Scientist: The target is a PRC-barrel domain-containing protein from Janibacter, and the stretch shown may be only one domain of it. The binder is a 65-residue minibinder.
Target: MAVHSPDMAIRNYLGHEVHSTAGPLLGHIVDILADARSGVPQWAVVTLRGLLPRHRALPFALLLRTAHGLVVPVSRTTLRDSPQIRLGTAMTARQELDLRAYWTAH
Starting binder: MKAKLNYFKYNGQEFRLTTETDGKDYYHYLVSYKDKDDPFWIALFDTDNKKDIPSLFKKYSKKIQ

Structure prediction before any mutation:
Amino acid sequence: MAVHSPDMAIRNYLGHEVHSTAGPLLGHIVDILADARSGVPQWAVVTLRGLLPRHRALPFALLLRTAHGLVVPVSRTTLRDSPQIRLGTAMTARQELDLRAYWTAH
Amino acid sequence: MKAKLNYFKYNGQEFRLTTETDGKDYYHYLVSYKDKDDPFWIALFDTDNKKDIPSLFKKYSKKIQ
């Protein structure tokens, strides 16, 4: 499923840092996954800060634009503990279900 | 830690209150707005004190073009 939005704001933020609203750097945006039917962004894929590249999916709606970049009201621990995902593969229905359950509970 | 979202409108503008809490003593409140030309919610202000929200909202909502 390809992201088809030509929106300049989204494209400008790929590769950009995401901080917690509390301040800490969480990682950076590497992909945006949209609903295939509507084209509406659903997930921002973030590479976590650290020695090993680990990827997580944030609900897109939680991201906030500020004068200083992107923030999200999520602790480092909450993001780190969310379901792991892999770049370069399509998100399965099971993976999306698990993500939705996690983010509903947190 | 949980984030709760509450949506509201004021003067035709869509706003969202985000409440981040551990369910005990920690609370953080962030008000943001949606602009039709921006895919992201845009941060307007935040505070740890719920009682400050009305005055902060009055102050900062005037600055939205």
Where does the binder sit?

Colleague: On a mostly greasy surface with a few polar spots. The target offers Y13 and F60 beside L62, L63 and L64, then the strand residues R65 and T66. P73 lies in a nearby loop, and H106 is at the chain's end. Binder strands cover L62, L64 and P73, while the binder's loop at 38–41 covers Y13, F60 and R65. Everything here, structures and binding outcomes alike, is computed, not measured.

Scientist: The first mutant is A43→Q. What does A43 do in the starting design, our first baseline?

Colleague: It sits on the binder's fourth strand and pairs backbone to backbone with the target's R65. The mutant is predicted to bind about as well as the baseline, which stays. Q43 keeps the pairing and adds a touch on the target's T66, but the binder's F40 loses its contact with R65. The gain and the loss may simply offset each other.

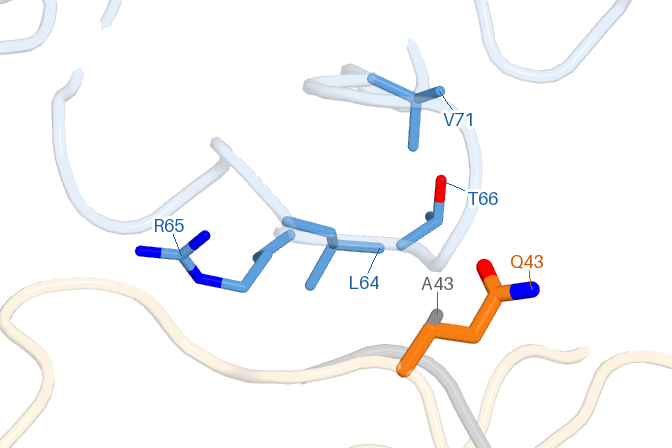
A43→Q in close-up, old side chain gray and new one orange, with the target's L64, R65, T66 and V71 in blue. Only one of the repeated predictions is pictured each time, with dashes for its possible hydrogen bonds; a bond that most other predictions lack is treated as absent in the text.

Scientist: Next is R16→Y, on the second strand.

Colleague: R16's side chain hydrogen-bonds to the backbone of the target's A61. The mutation is predicted to diminish binding, so the baseline stays. The model of Y16 is too uncertain to read contacts from. A plausible reason is that tyrosine is shorter than arginine and uncharged, so it replaces that polar reach poorly.

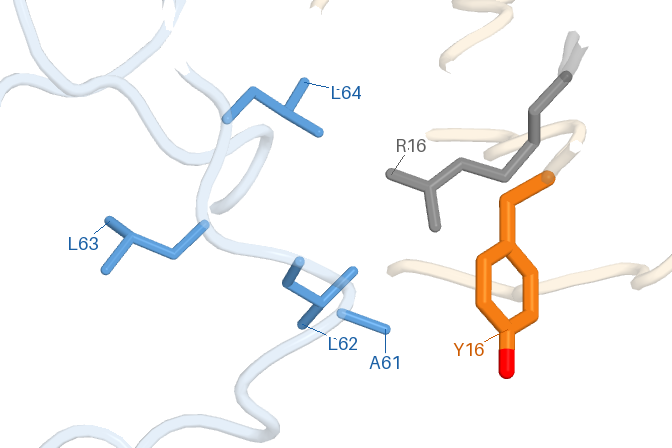
R16→Y in close-up, with the target's A61, L62, L63 and L64.

Scientist: Then W41→Y, in the loop before the fourth strand.

Colleague: W41 meets the target through its backbone, paired with that of R65. This mutant is predicted to bind better and becomes the baseline. Y41 keeps the pairing. Nearby, the binder's D38 gains a hydrogen bond to the target's Y13, although P39 loses F60 and F40 loses R65. The smaller aromatic ring may let the loop settle in a way that favors the new bond.

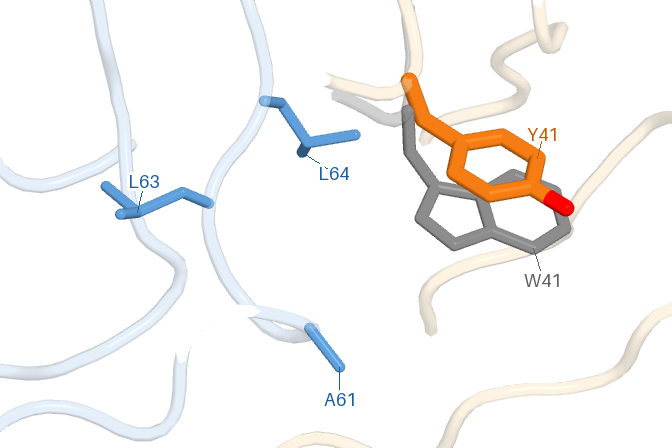
W41→Y in close-up, with the target's A61, L63 and L64.

Scientist: On that new baseline, E20→Y. What was E20 touching?

Colleague: From the second strand it hydrogen-bonds to the target's T21 and rests against P73. The mutant is predicted to bind far worse, and the baseline stands. No trustworthy placement of Y20 emerges, so the contacts cannot say why. Losing the bond to T21 may be part of it.

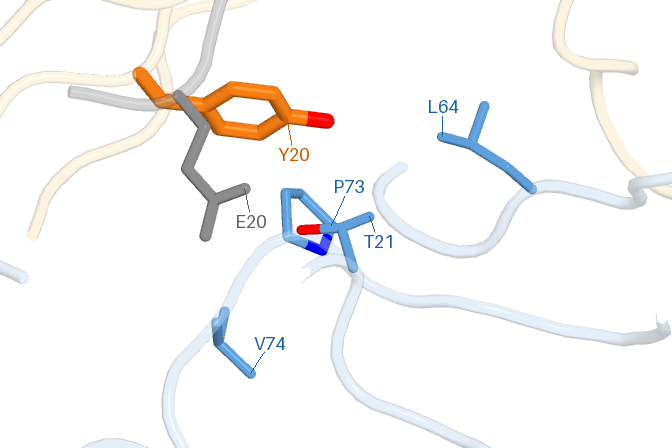
E20→Y in close-up, with the target's T21, L64, P73 and V74.

Scientist: The next mutant has two mutations, R16→F and A43→G.

Colleague: R16 holds the backbone of the target's A61. A43 pairs with R65 and, in this baseline, also touches T66. Together the mutations are predicted to diminish binding severely, so neither is kept. The pose is unclear at both positions. Phenylalanine cannot make R16's hydrogen bond, and glycine leaves no side chain to touch T66, but the pair does not show which change matters more.

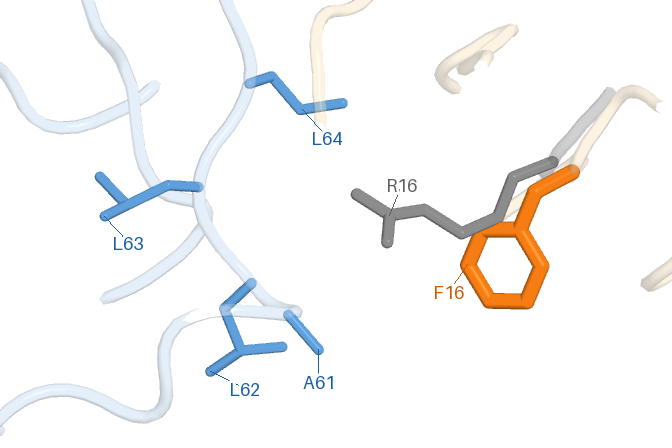
R16→F laid onto the earlier design's pose, with the target's A61, L62, L63 and L64.

Scientist: Another pair: S32→L on the third strand and I42→Q on the fourth.

Colleague: Both sit at the margin. S32 only grazes the target's L64, and I42 has a slight contact with R65. Even so, the double mutant is predicted to bind far worse, and the baseline holds. With no reliable pose, the contacts don't explain the size of the drop. One mutation adds a greasy side chain and the other removes one, and their effects can't be separated.

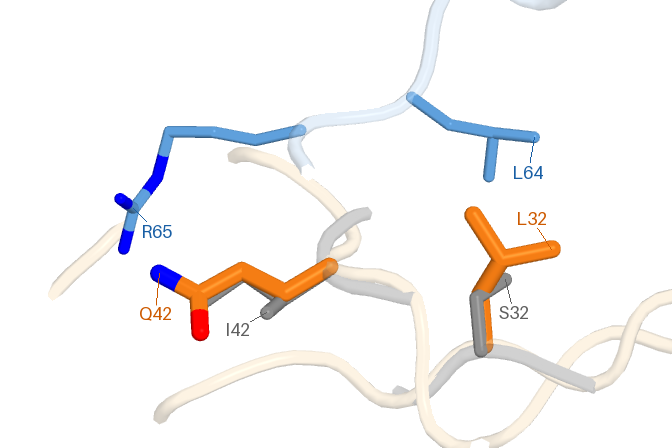
S32→L and I42→Q laid onto the earlier design's pose, with the target's L64 and R65.

Scientist: What about A3→R, on the first strand?

Colleague: A3 is a small residue lying against the target's P73. The mutant is predicted to bind worse, so A3 remains. Locally R3 looks busy: it touches L62 and P73, and its side chain hydrogen-bonds to the backbone of H106. Elsewhere, D38 loses its hydrogen bond to Y13, and P39 trades Y13 for F60. The long, charged side chain may cost more in the loop than it earns on the strand.

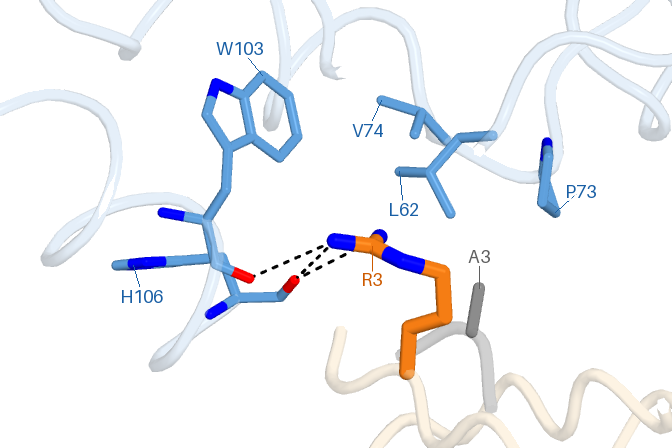
A3→R in close-up, with the target's L62, P73, V74, W103 and H106.

Scientist: Now L5→F together with F40→L.

Colleague: L5, on the first strand, covers the target's A61 and L62. F40, in the loop, covers Y13, F60, L63 and L70. The pair is predicted to bind far worse than the baseline, which stays. Yet F5 keeps both of L5's contacts, and L40 keeps Y13, F60 and L63 while swapping L70 for R65. The contacts don't account for such a loss. F5's extra bulk could be a strain, but this pair can't prove it.

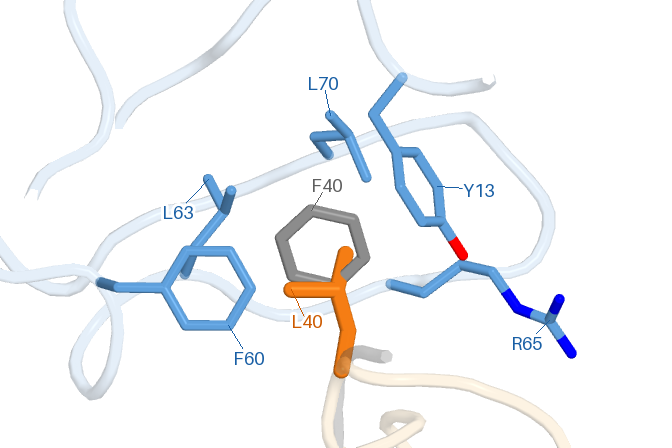
F40→L in close-up, with the target's Y13, F60, L63, R65 and L70.

Scientist: Next, R16→H with L30→Y.

Colleague: R16 has its bond to A61's backbone, and L30, on the third strand, sits on the target's L64. This mutant is predicted to bind worse, and the baseline is unchanged. H16 touches A61 but no longer hydrogen-bonds there. Y30 keeps L64 and reaches T21. Meanwhile T18 loses P73, and D38 loses its bond to Y13. The lost polar contacts are a likely cause, though the two mutations share the blame.

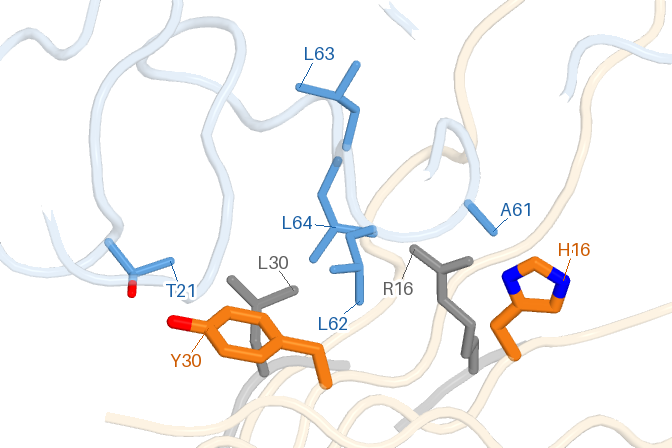
R16→H and L30→Y in close-up, with the target's T21, A61, L62, L63 and L64.

Scientist: And A3→V with Y41→I?

Colleague: A3 rests on the target's P73, and Y41 pairs its backbone with R65. The double mutant is predicted to bind far worse, so the baseline survives. Neither new residue has a dependable placement. Y41→I removes an aromatic ring and A3→V adds bulk; either could hurt, and this pair alone can't say which does.

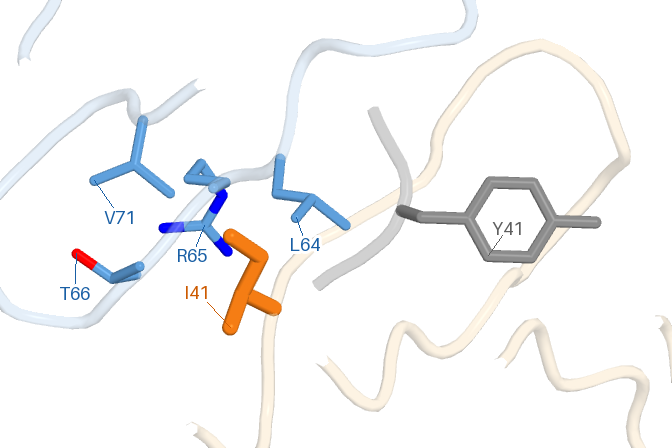
Y41→I laid onto the earlier design's pose, with the target's L64, R65, T66 and V71.

Scientist: T18→I looks like a modest swap. What does T18 do?

Colleague: It sits on the second strand against the target's P73. The mutation is predicted to diminish binding greatly, and T18 stays. I18 keeps P73 and even adds L64, while D38 loses its hydrogen bond to Y13. That lost bond may contribute, but the contacts don't really explain so large a fall.

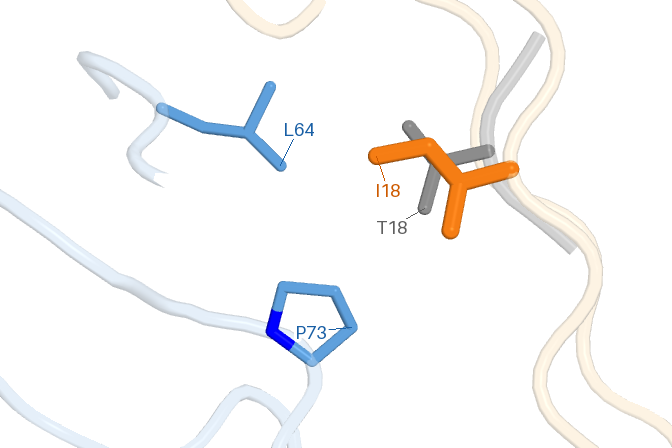
T18→I in close-up, with the target's L64 and P73.

Scientist: Back to position 43, with A43→Y this time.

Colleague: A43 still pairs with R65 and touches T66. The mutant is predicted to bind worse, and the baseline remains. Y43 keeps both contacts, but D38's hydrogen bond to Y13 disappears again. Tyrosine's bulk may disturb the neighboring loop.

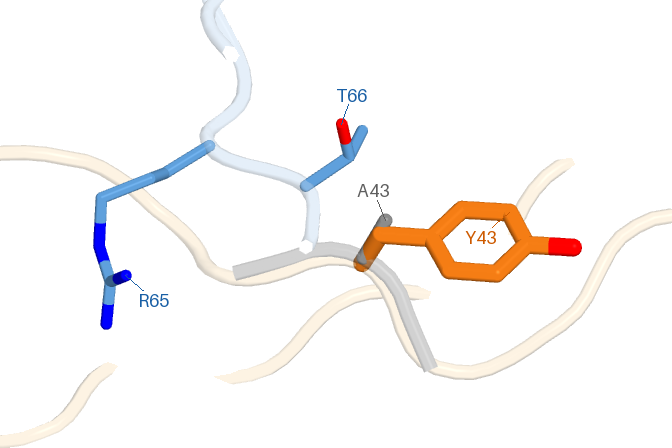
A43→Y in close-up, with the target's R65 and T66.

Scientist: Position 20 returns too, as E20→W.

Colleague: E20 is still bonded to the target's T21 and resting on P73. This mutation is predicted to boost binding, so W20 enters the baseline. It spreads over T21, A22, P73, V74 and S75, and its side chain hydrogen-bonds to P73's backbone. A large aromatic surface plausibly suits this proline-containing loop, though Y20's failure shows that being aromatic isn't enough by itself.

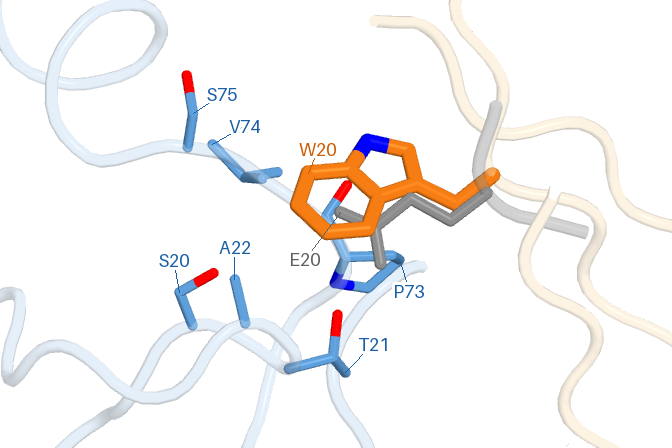
E20→W in close-up, with the target's S20, T21, A22, P73, V74 and S75.

Scientist: With W20 in place, what does T18→M do?

Colleague: T18 still has only P73. The mutant is predicted to bind about equally well, so the baseline doesn't change. M18 reaches the target's L62 and L64 as well as P73. In exchange, W20 loses A22, V74 and its bond to P73's backbone, picking up one to T21. Better greasy cover from M18 may be cancelled by W20's poorer fit.

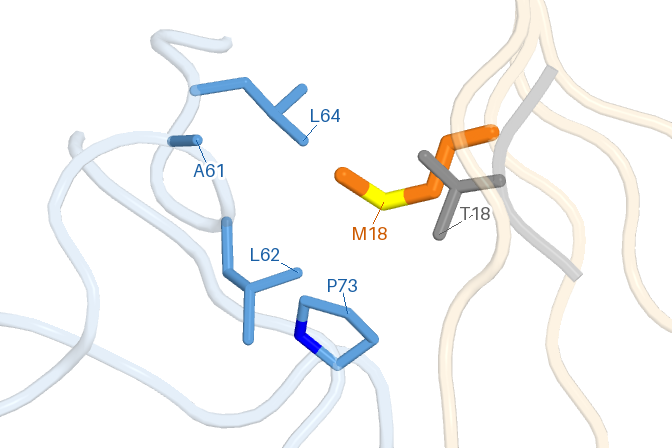
T18→M in close-up, with the target's A61, L62, L64 and P73.

Scientist: Next is L30→I with F40→L.

Colleague: L30 touches the target's L64, and F40 covers Y13, F60, L63 and L70. The pair is predicted to bind better than the baseline and replaces it. I30 keeps L64 and adds T21. L40 keeps Y13, F60 and L63 and trades L70 for R65, while D38 no longer packs against R65. Both new residues are greasy and suit greasy neighbors, but the credit can't be divided between them.

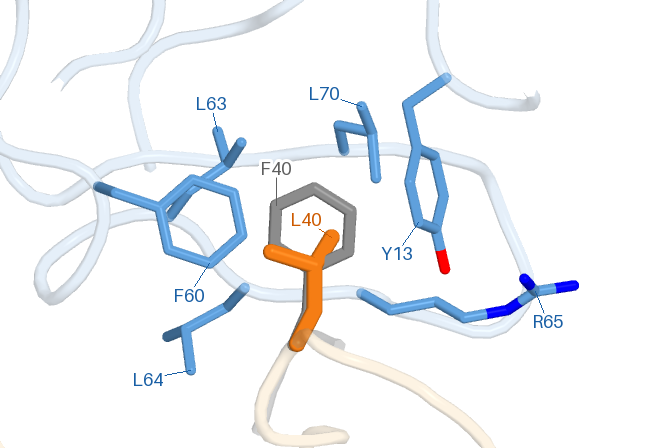
F40→L in close-up, with the target's Y13, F60, L63, L64, R65 and L70.

Scientist: Then L40→M, on that baseline.

Colleague: L40 covers the target's Y13, F60, L63 and R65. The predictions see no real difference, so L40 stays. M40 adds L64 and L70, but K2 loses A105, I30 loses T21 and P39 loses A9. The longer side chain's gains seem to be paid for elsewhere.

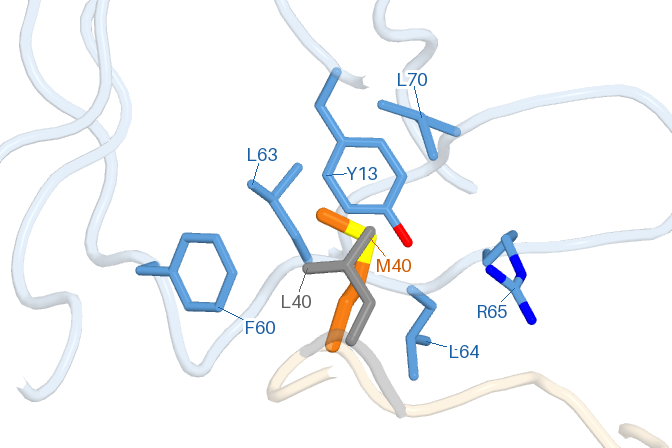
L40→M in close-up, with the target's Y13, F60, L63, L64, R65 and L70.

Scientist: And Y41→I by itself?

Colleague: Y41 is paired with R65 through its backbone. Alone, the mutation is predicted to weaken binding drastically, and the baseline keeps Y41. The pose can't be read with confidence. Since the recorded contact is backbone only, it doesn't explain why the side chain matters so much; losing the aromatic ring is the obvious suspect.

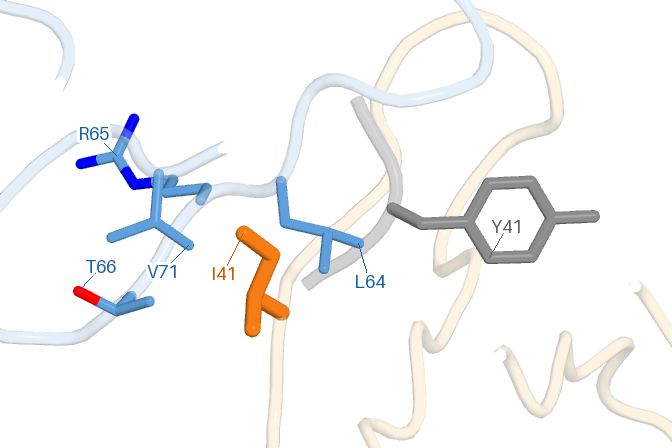
Y41→I laid onto the earlier design's pose, with the target's L64, R65, T66 and V71.

Scientist: So which design ends up best?

Colleague: The one carrying W41→Y, E20→W, L30→I and F40→L. It is predicted to bind far better than the starting design, with a confidently modelled interface.
Final binder: MKAKLNYFKYNGQEFRLTTWTDGKDYYHYIVSYKDKDDPLYIALFDTDNKKDIPSLFKKYSKKIQ

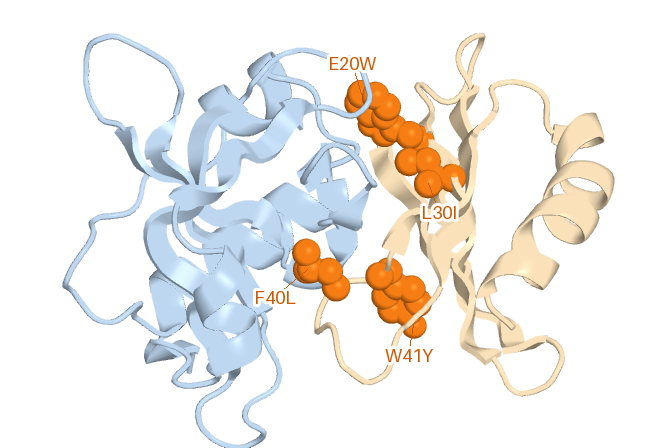
The whole final complex, target pale blue and binder pale orange, with the side chains that differ from the start as orange spheres.

Scientist: What does this target want from a binder, then?

Colleague: The predictions favor a broad aromatic at 20, where tryptophan covers the target's T21–A22 and P73–S75 but tyrosine fails. At 41 they favor tyrosine over tryptophan, and isoleucine is to be avoided. Position 40 wants a greasy side chain over Y13, F60 and L63: leucine and methionine come out level. Isoleucine at 30 suits L64 and T21, though it was only tested alongside F40→L.

Scientist: And the positions that never changed?

Colleague: Keep R16 for its hydrogen bond to A61's backbone; every mutant lacking it is predicted to bind worse, though only tyrosine was tried alone. Keep D38 free to reach Y13 and R65, one polar and one positively charged partner. A3 is best left small, since arginine there hurts. At 18, threonine or methionine serves, but isoleucine doesn't. At 43, alanine or glutamine is fine and tyrosine is too much. Leave L5, S32 and I42 alone too, with more doubt, because they changed only in pairs. Above all, don't judge a mutation by its new contacts alone: several mutants gain some and are still predicted to bind no better, or worse.